# Side-chain swaps in a nanobody against a Nostoc abortive infection protein domain

The surface covered by this nanobody combined two helical stretches and their adjoining loops, with charged side chains beside aromatic ones and exposed backbone. It belonged to an abortive infection protein-like C-terminal domain-containing protein from an unclassified Nostoc. Nothing was tested at the bench: all structures and binding effects were model predictions.

Target sequence: MSNSKFTLATAKILRSLYEVSALNSKGQFCNGWQYRCRNLVSELAYFSEVEDKVHFVCNLREAKMFCKFSEAAWSIVQGQTDNTYLRENKGVTHGEHIVPISLVQRIAFKMLSEGASDEKIANMLSNLVEIVFITKNEKALLDSSIRNGGYGLKTTMPPGWNQDIFNHDWSNANRYARLEIAGIKLAQATINNSLNSNFTLIS

Starting nanobody: DVQLVESGGGVVQPGGSLRLSCVASGYSISGLVMGWYRQAPGKEREKVAHISDVGITDYADSAKGRFTISRDESKNTVYLQMNSLRPEDTAAYYCRAADSKKDKIYWGQGTLVTVSS

The predicted pose of the binder on its target:
């Protein structure tokens, strides 16, 4: 999968912010920079770039065109023509970063510390940054601790998820591993939706 | 032509110390991420430590608190100071240089470290 211009630009900005953070006298990354990097990365989940055009997914109609849904979430939103803004979380569904954004940011900084190129950072972002719409109950199942009957995967992926990543190549990473271990199935009607779908929403 | 040459390996008793050196030739370490990896017999090569061109260090859990990576650009050399050595530290230690701009990784030939009585 080739990297979008926006994804590659994001990788370059992450490198610049990492280099400024590296000047901390204690050798620690400043929390403020990590938070800003997470916000920058999270916006990638809403962009689709096709032939020099950028589309930003803002409402349910666009989400149905470009994003995957769990079966349960798809059932809830089926037949709606709702223009509800997705990021305000006013519906009964949640746009879940399927690999936690805090983990993606930590992976980026680790790759930078190991000398990875901008292209490899962009490749990692392209393979890991995606939202999938799930129900609020499904989100609670992922996030809740094992003691409370959940999977405790709010900020992590399942153990061993990244054991086969070599030479900074994330092309074969299973970004859906949290959904799979929790038994959250993707709706077949949306299985081929992606930000790389080459459609203009406005016609 | 880039060469990385490690030295400073040897045999040491548990609790002892060694300092490994990696001298680069044909290429400046300025702008490179330098690191040390190790491979014990029958095991996969694993990261020990990295140091970026701006001095950010990253250590494997097994090395934290015992090992210190440093660089000296005037001598084109990277060091690994290994203290409180244990038998499980026995391995071939390899120097690694990463050039993120060229997307290139260079390896040394390795130096043996044996920790035994």
């Amino acid at each position: 999968m080739s990297n979008s211009k926006f994804t590659l630009a994001t990788a370059k900005i992450l490198r610049s912010l990492y280099e400024v953070s590296a000047l901390n006298s204690k050798g620690q990354f400043c929390n403020g920079w990590q938070y800003r990097c997470r916000n920058l990365v999270s916006e990638l989940a809403y962009f689709s770039e096709v032939e020099d055009k950028v589309h930003f997914v803002c409402n349910l109609r666009e989400a149905k065109m470009f994003c995957k849904f769990s079966e349960a979430a798809w059932s809830i939103v089926q037949g709606q023509t709702d223009n509800t803004y997705l990021r305000e979380n006013k519906g009964v569904t949640h746009g879940e970063h399927i690999v936690p954004i805090s983990l993606v940011q930590r992976i980026a900084f680790k790759m930078l510390s190991e000398g990875a190129s901008d292209e490899k950072i962009a490749n990692m972002l392209s393979n890991l940054v995606e939202i999938v719409f799930i129900t609020k109950n499904e989100k609670a199942l992922l996030d809740s601790s094992i003691r409370n009957g959940g999977y405790g995967l709010k900020t992590t992926m399942p153990p061993g998820w990244n054991q086969d990543i070599f030479n900074h190549d994330w092309s074969n990473a299973n970004r859906y591993a949290r959904l799979e271990i929790a038994g959250i199935k993707l709706a077949q009607a949306t299985i081929n939706n992606s930000l790389n779908s080459n459609f203009t929403l406005i016609s | 032509d880039v060469q990385l040459v490690e030295s400073g390996g040897g045999v040491v008793q548990p609790g002892g110390s060694l300092r490994l050196s990696c001298v680069a030739s044909g290429y400046s370490i300025s702008g490179l991420v330098m690191g040390w990896y190790r491979q014990a017999p029958g095991k996969e090569r694993e990261k020990v430590a990295h140091i970026s061109d701006v001095g950010i260090t990253d250590y494997a859990d097994s090395a934290k608190g015992r090992f210190t990576i440093s660089r000296d650009e005037s001598k084109n050399t990277v060091y690994l100071q290994m203290n409180s050595l244990r038998p499980e530290d026995t391995a071939a230690y390899y120097c690694r240089a990463a050039d993120s701009k060229k997307d290139k990784i260079y390896w040394g030939q390795g130096t043996l470290v044996t920790v035994s009585s």

Numbering is sequential along each chain, not an antibody scheme. Every swap was made in the binder, on the best design so far, called the parent.

## Trial 1: S52N and I105W

With S52N and I105W, the complex was predicted to form far less readily. S52 in CDR2 had only grazed the target's Y18, and I105 in CDR3 its N167. Both replacements were larger, but no reliable pose emerged to show whether either crowded the interface.

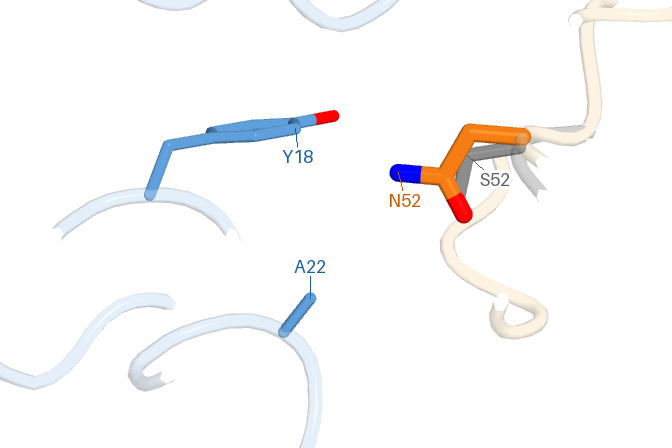
S52N overlaid on the parent's pose near target Y18 and A22, with the old side chain gray, the new orange and the target blue. Only one of the repeated predictions is pictured each time, with dashes for its possible hydrogen bonds; the text counts only contacts that most of the models share.

## Trial 2: D58S and S100Y

As for D58S and S100Y, predicted binding suffered badly, leaving no credible placement. D58 in CDR2 had hydrogen-bonded to target S113, despite sitting near the like-charged E114. S100 in CDR3 had brushed target R15 and the G115–S117 loop. A lost bond or an oversized ring could have been responsible.

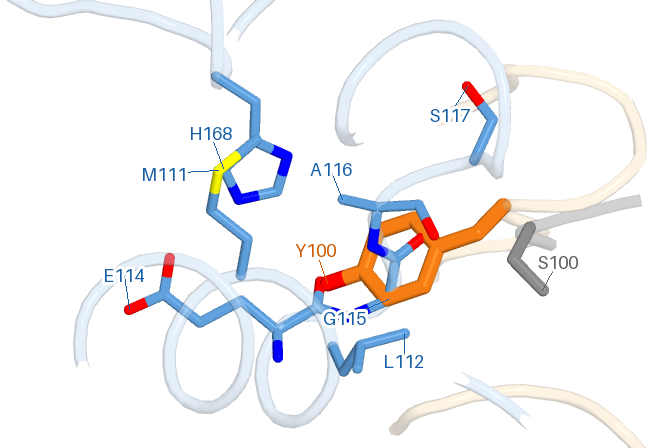
S100Y overlaid on the parent's pose near target G115, A116 and S117.

## Trial 3: V54K

Basically, V54K pushed predicted binding upward. Valine at this CDR2 position had made no steady contact, whereas lysine packed on target E19. Its reach and positive charge plausibly suited the glutamate, although no salt bridge appeared. Binder I56 lost its contact with target F29, but this variant became the parent.

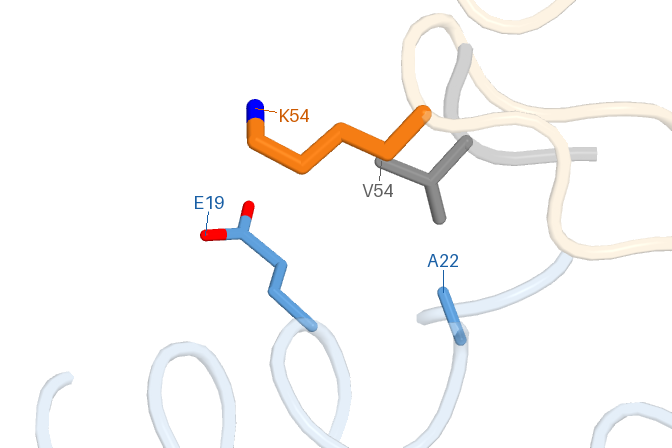
V54K beside target E19 and A22.

## Trial 4: I56V and R96V

Under I56V and R96V, modelled affinity dropped steeply, and the binder found no convincing pose. I56 in CDR2 had rested on target Y18 and E19, while R96 in CDR3 had hydrogen-bonded to the backbone of target E114. Valine's side chain cannot make that bond, though this trial could not separate the two swaps.

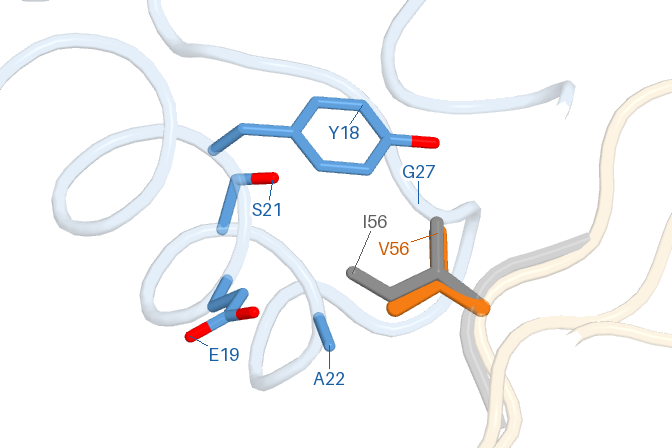
I56V overlaid on the parent's pose near target Y18 and E19.

## Trial 5: V33Y, D53I and T57L

V33Y, D53I and T57L together improved predicted binding and were carried forward. V33 in CDR1 had packed on target E114 and G115. Tyrosine kept G115, lay against E19 and hydrogen-bonded to both R15 and E19, a job suited to a hydroxyl that can donate and accept.

In CDR2, I53 newly grazed E19, while position 57 still made no steady contact. Binder S52 and the backbone of K54 also gained hydrogen bonds to E19. Framework K47 lost its salt bridge to target E114, along with its unfavorable proximity to target K110. Tyrosine was the most visible change, but the gain belonged to the trio.

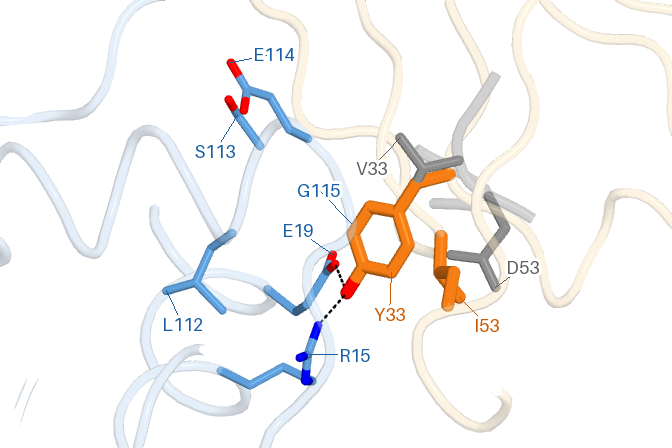
V33Y and D53I with target R15, E19, E114 and G115.

## Trial 6: S100N and D103Y

Given S100N and D103Y, the binder was expected to bind much worse, and it could not be placed reliably. S100 had made only glancing contacts. D103 in CDR3 had hydrogen-bonded to target S117 and formed a salt bridge with K120, so removing its charge seemed the likelier cause.

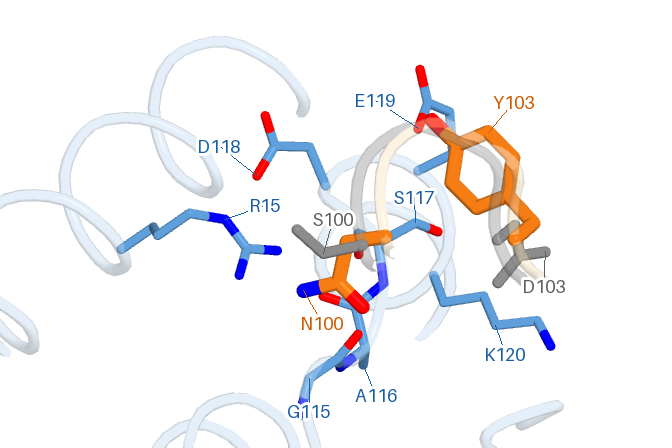
D103Y and S100N overlaid on the parent's pose near target R15, S117 and K120.

## Trial 7: Y33L, I53L and S100D

After Y33L, I53L and S100D, the modelled complex formed much less readily, with no trustworthy pose. Leucine could not reproduce Y33's hydrogen bonds to target R15 and E19. I53 and S100 had touched the target only lightly, though those swaps may also have contributed.

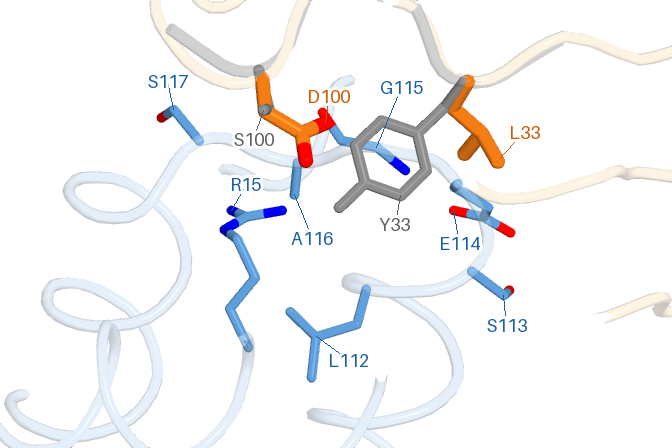
Y33L and S100D overlaid on the parent's pose near target R15 and G115.

## Trial 8: R96K

On the matter of R96K, predicted binding suffered severely. The pose became uncertain even though the positive charge remained. Arginine's longer reach and flat, hydrogen-donating tip were probably what let it engage the backbone of target E114.

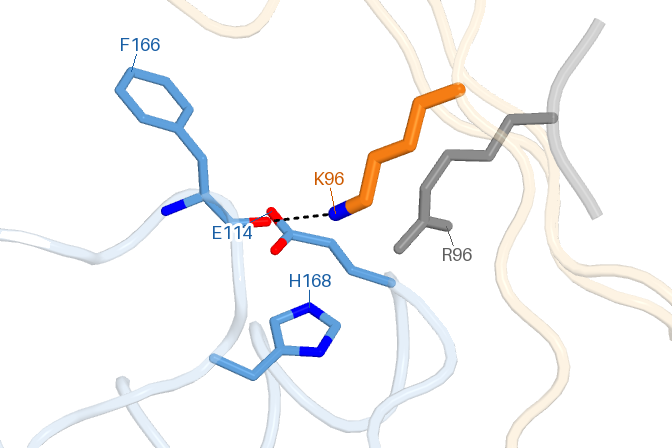
R96K near target E114, F166 and H168.

## Trial 9: S100H and K104E

S100H and K104E pushed computed binding upward, giving a new parent. Where serine had skimmed several residues, histidine packed on target R15, plausibly because a flat ring sits well against arginine. Binder R96 also gained packing on target E114. CDR3 position 104 made no steady contact before or after, so any benefit of its charge reversal went unexplained.

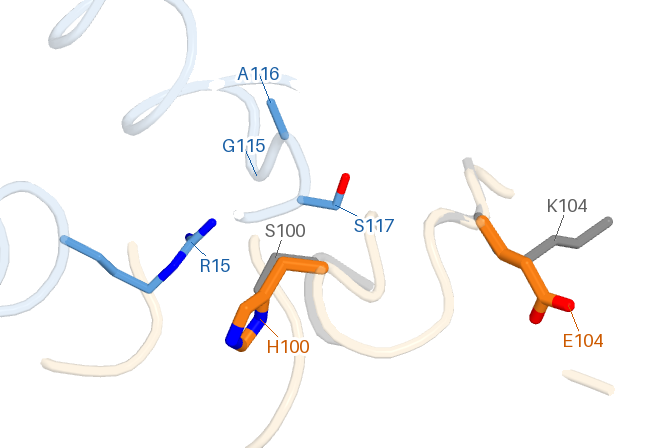
S100H and K104E with target R15 and G115–S117.

## Trial 10: Y33F

Under Y33F, predicted affinity fell sharply and no dependable pose remained. Only the hydroxyl had been removed, suggesting that a ring here needed its hydrogen bonds to target R15 and E19.

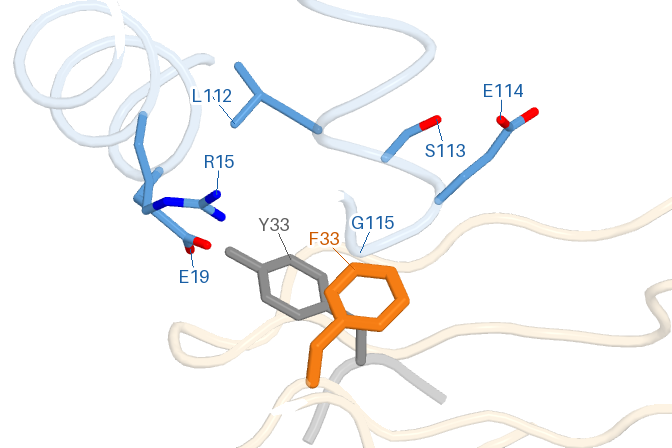
Y33F near target R15, E19 and G115.

## Trial 11: S52I, L57R and D58E

S52I, L57R and D58E greatly weakened modelled binding. Isoleucine traded S52's hydrogen bond to target E19 for packing on Y18 and S113, and binder K54 lost its backbone bond to E19. E58 kept the bond to S113 and added one to Y18, while R57, like the leucine, made no steady contact. The new contacts apparently did not make up for the loosened hold on E19.

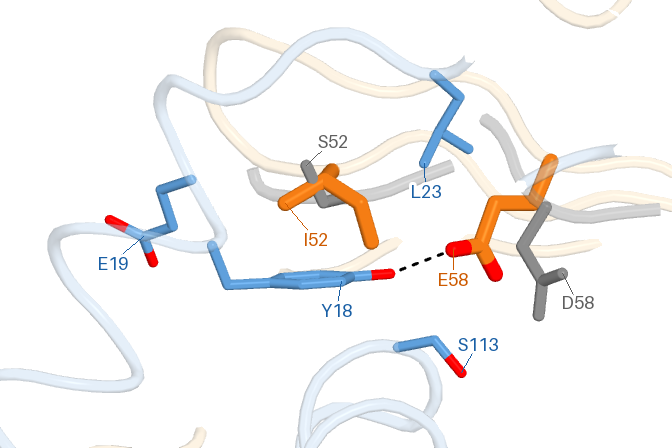
S52I and D58E with target Y18, E19 and S113.

## Trial 12: Y33W

Given Y33W, the nanobody was predicted to bind far worse and had no well-defined placement. Tryptophan is bulkier and can donate a hydrogen bond but not readily accept one, so it probably could not bridge target R15 and E19 as tyrosine had.

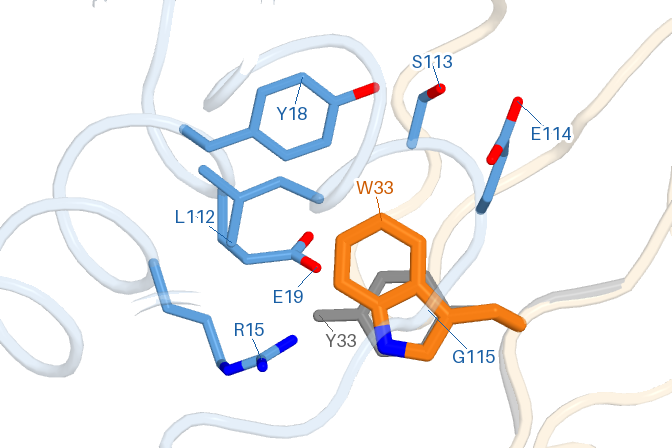
Y33W overlaid on the parent's pose near target R15 and E19.

## Trial 13: S52E

With S52E, the complex was expected to form far less readily. Glutamate gave up serine's bond to target E19, instead hydrogen-bonding to Y18 and packing on Y18 and S113. Binder Y33 lost its bonds to R15 and E19 and rested on S113 and E114. A longer, acidic side chain near E19 seemed to disrupt its neighbors too.

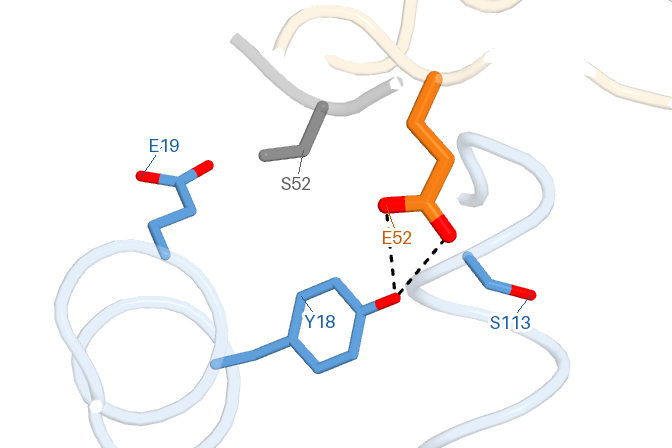
S52E beside target Y18, E19 and S113.

## Trial 14: Y33V and K54V

As for Y33V and K54V, both reversions, computed binding suffered heavily. V33 returned to target E114 and G115. V54 still packed on E19, but the hydrogen bonds to it from positions 33, 52 and 54 disappeared, as did some packing by binder I56 and R96. Binder K47 regained its salt bridge to E114, but like charges drew close again: K47 near target K110, and binder D58 near E114.

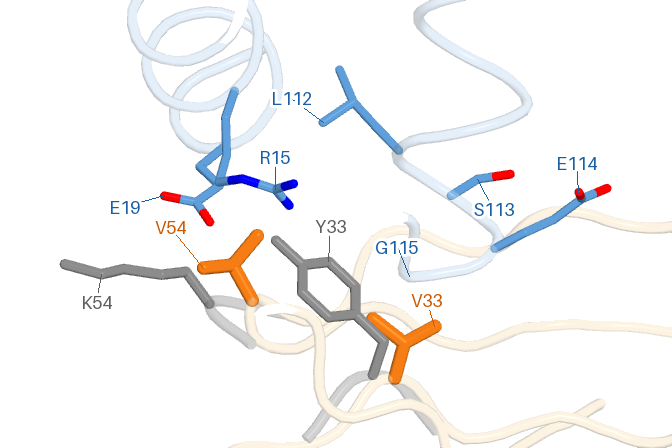
Y33V and K54V with target R15, E19, E114 and G115.

## Trial 15: I56V

Basically, I56V left predicted binding about where it was, and the parent stayed. Valine kept the packing on target Y18 and E19 and exchanged F29 for A22. This tolerance pointed to R96V as the likelier problem in trial 4, although that parent differed.

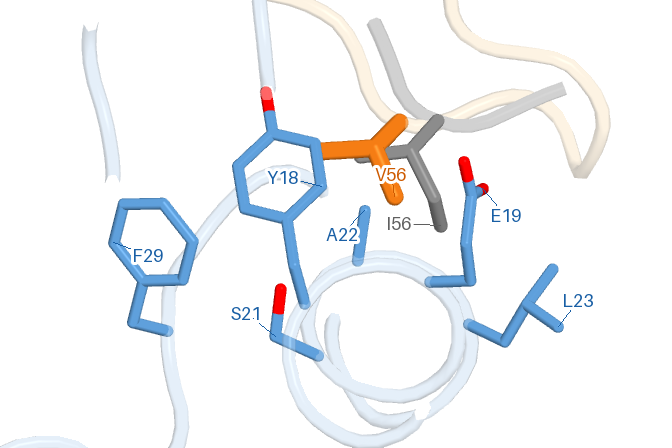
I56V near target Y18, E19, A22 and F29.

## What the predictions favor

The best design came from trial 9 and carried V33Y, D53I, V54K, T57L, S100H and K104E. Its predicted binding was far better than the start's, with moderate confidence in the interface.

Final nanobody: DVQLVESGGGVVQPGGSLRLSCVASGYSISGLYMGWYRQAPGKEREKVAHISIKGILDYADSAKGRFTISRDESKNTVYLQMNSLRPEDTAAYYCRAADHKKDEIYWGQGTLVTVSS

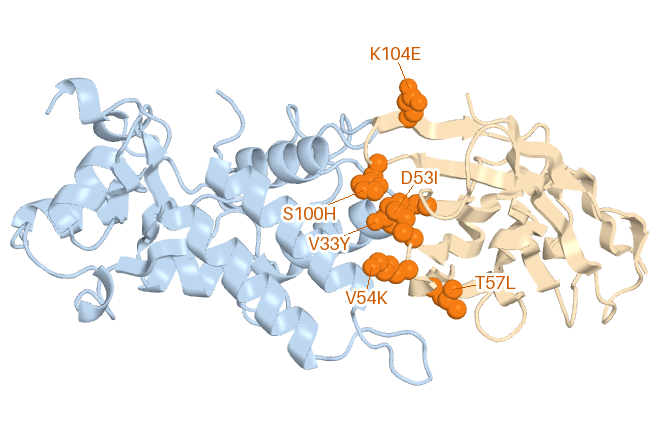
The final complex, target pale blue and binder pale orange, with changed side chains as orange spheres.

The predictions favored a hydrogen-bond network around target E19, built from the binder's tyrosine at 33, which also reached R15, a small serine at 52 and lysine at 54. Binder H100 packed on R15, though it was never tested alone. Position 56 accepted isoleucine or valine against target Y18.

Along the target's S113–K120 stretch, the favored binder had D58 bonding to S113, H50 packing on S113 and E114, arginine at 96 reaching the E114 backbone, A98 against G115, and an acidic D103 paired with K120. H50 and A98 were never varied, and D58 and D103 changed only alongside other swaps.

The predictions argued against replacing Y33 even with another aromatic, enlarging S52, substituting lysine for R96, or trading hydrogen bonds to target E19 for extra packing nearby.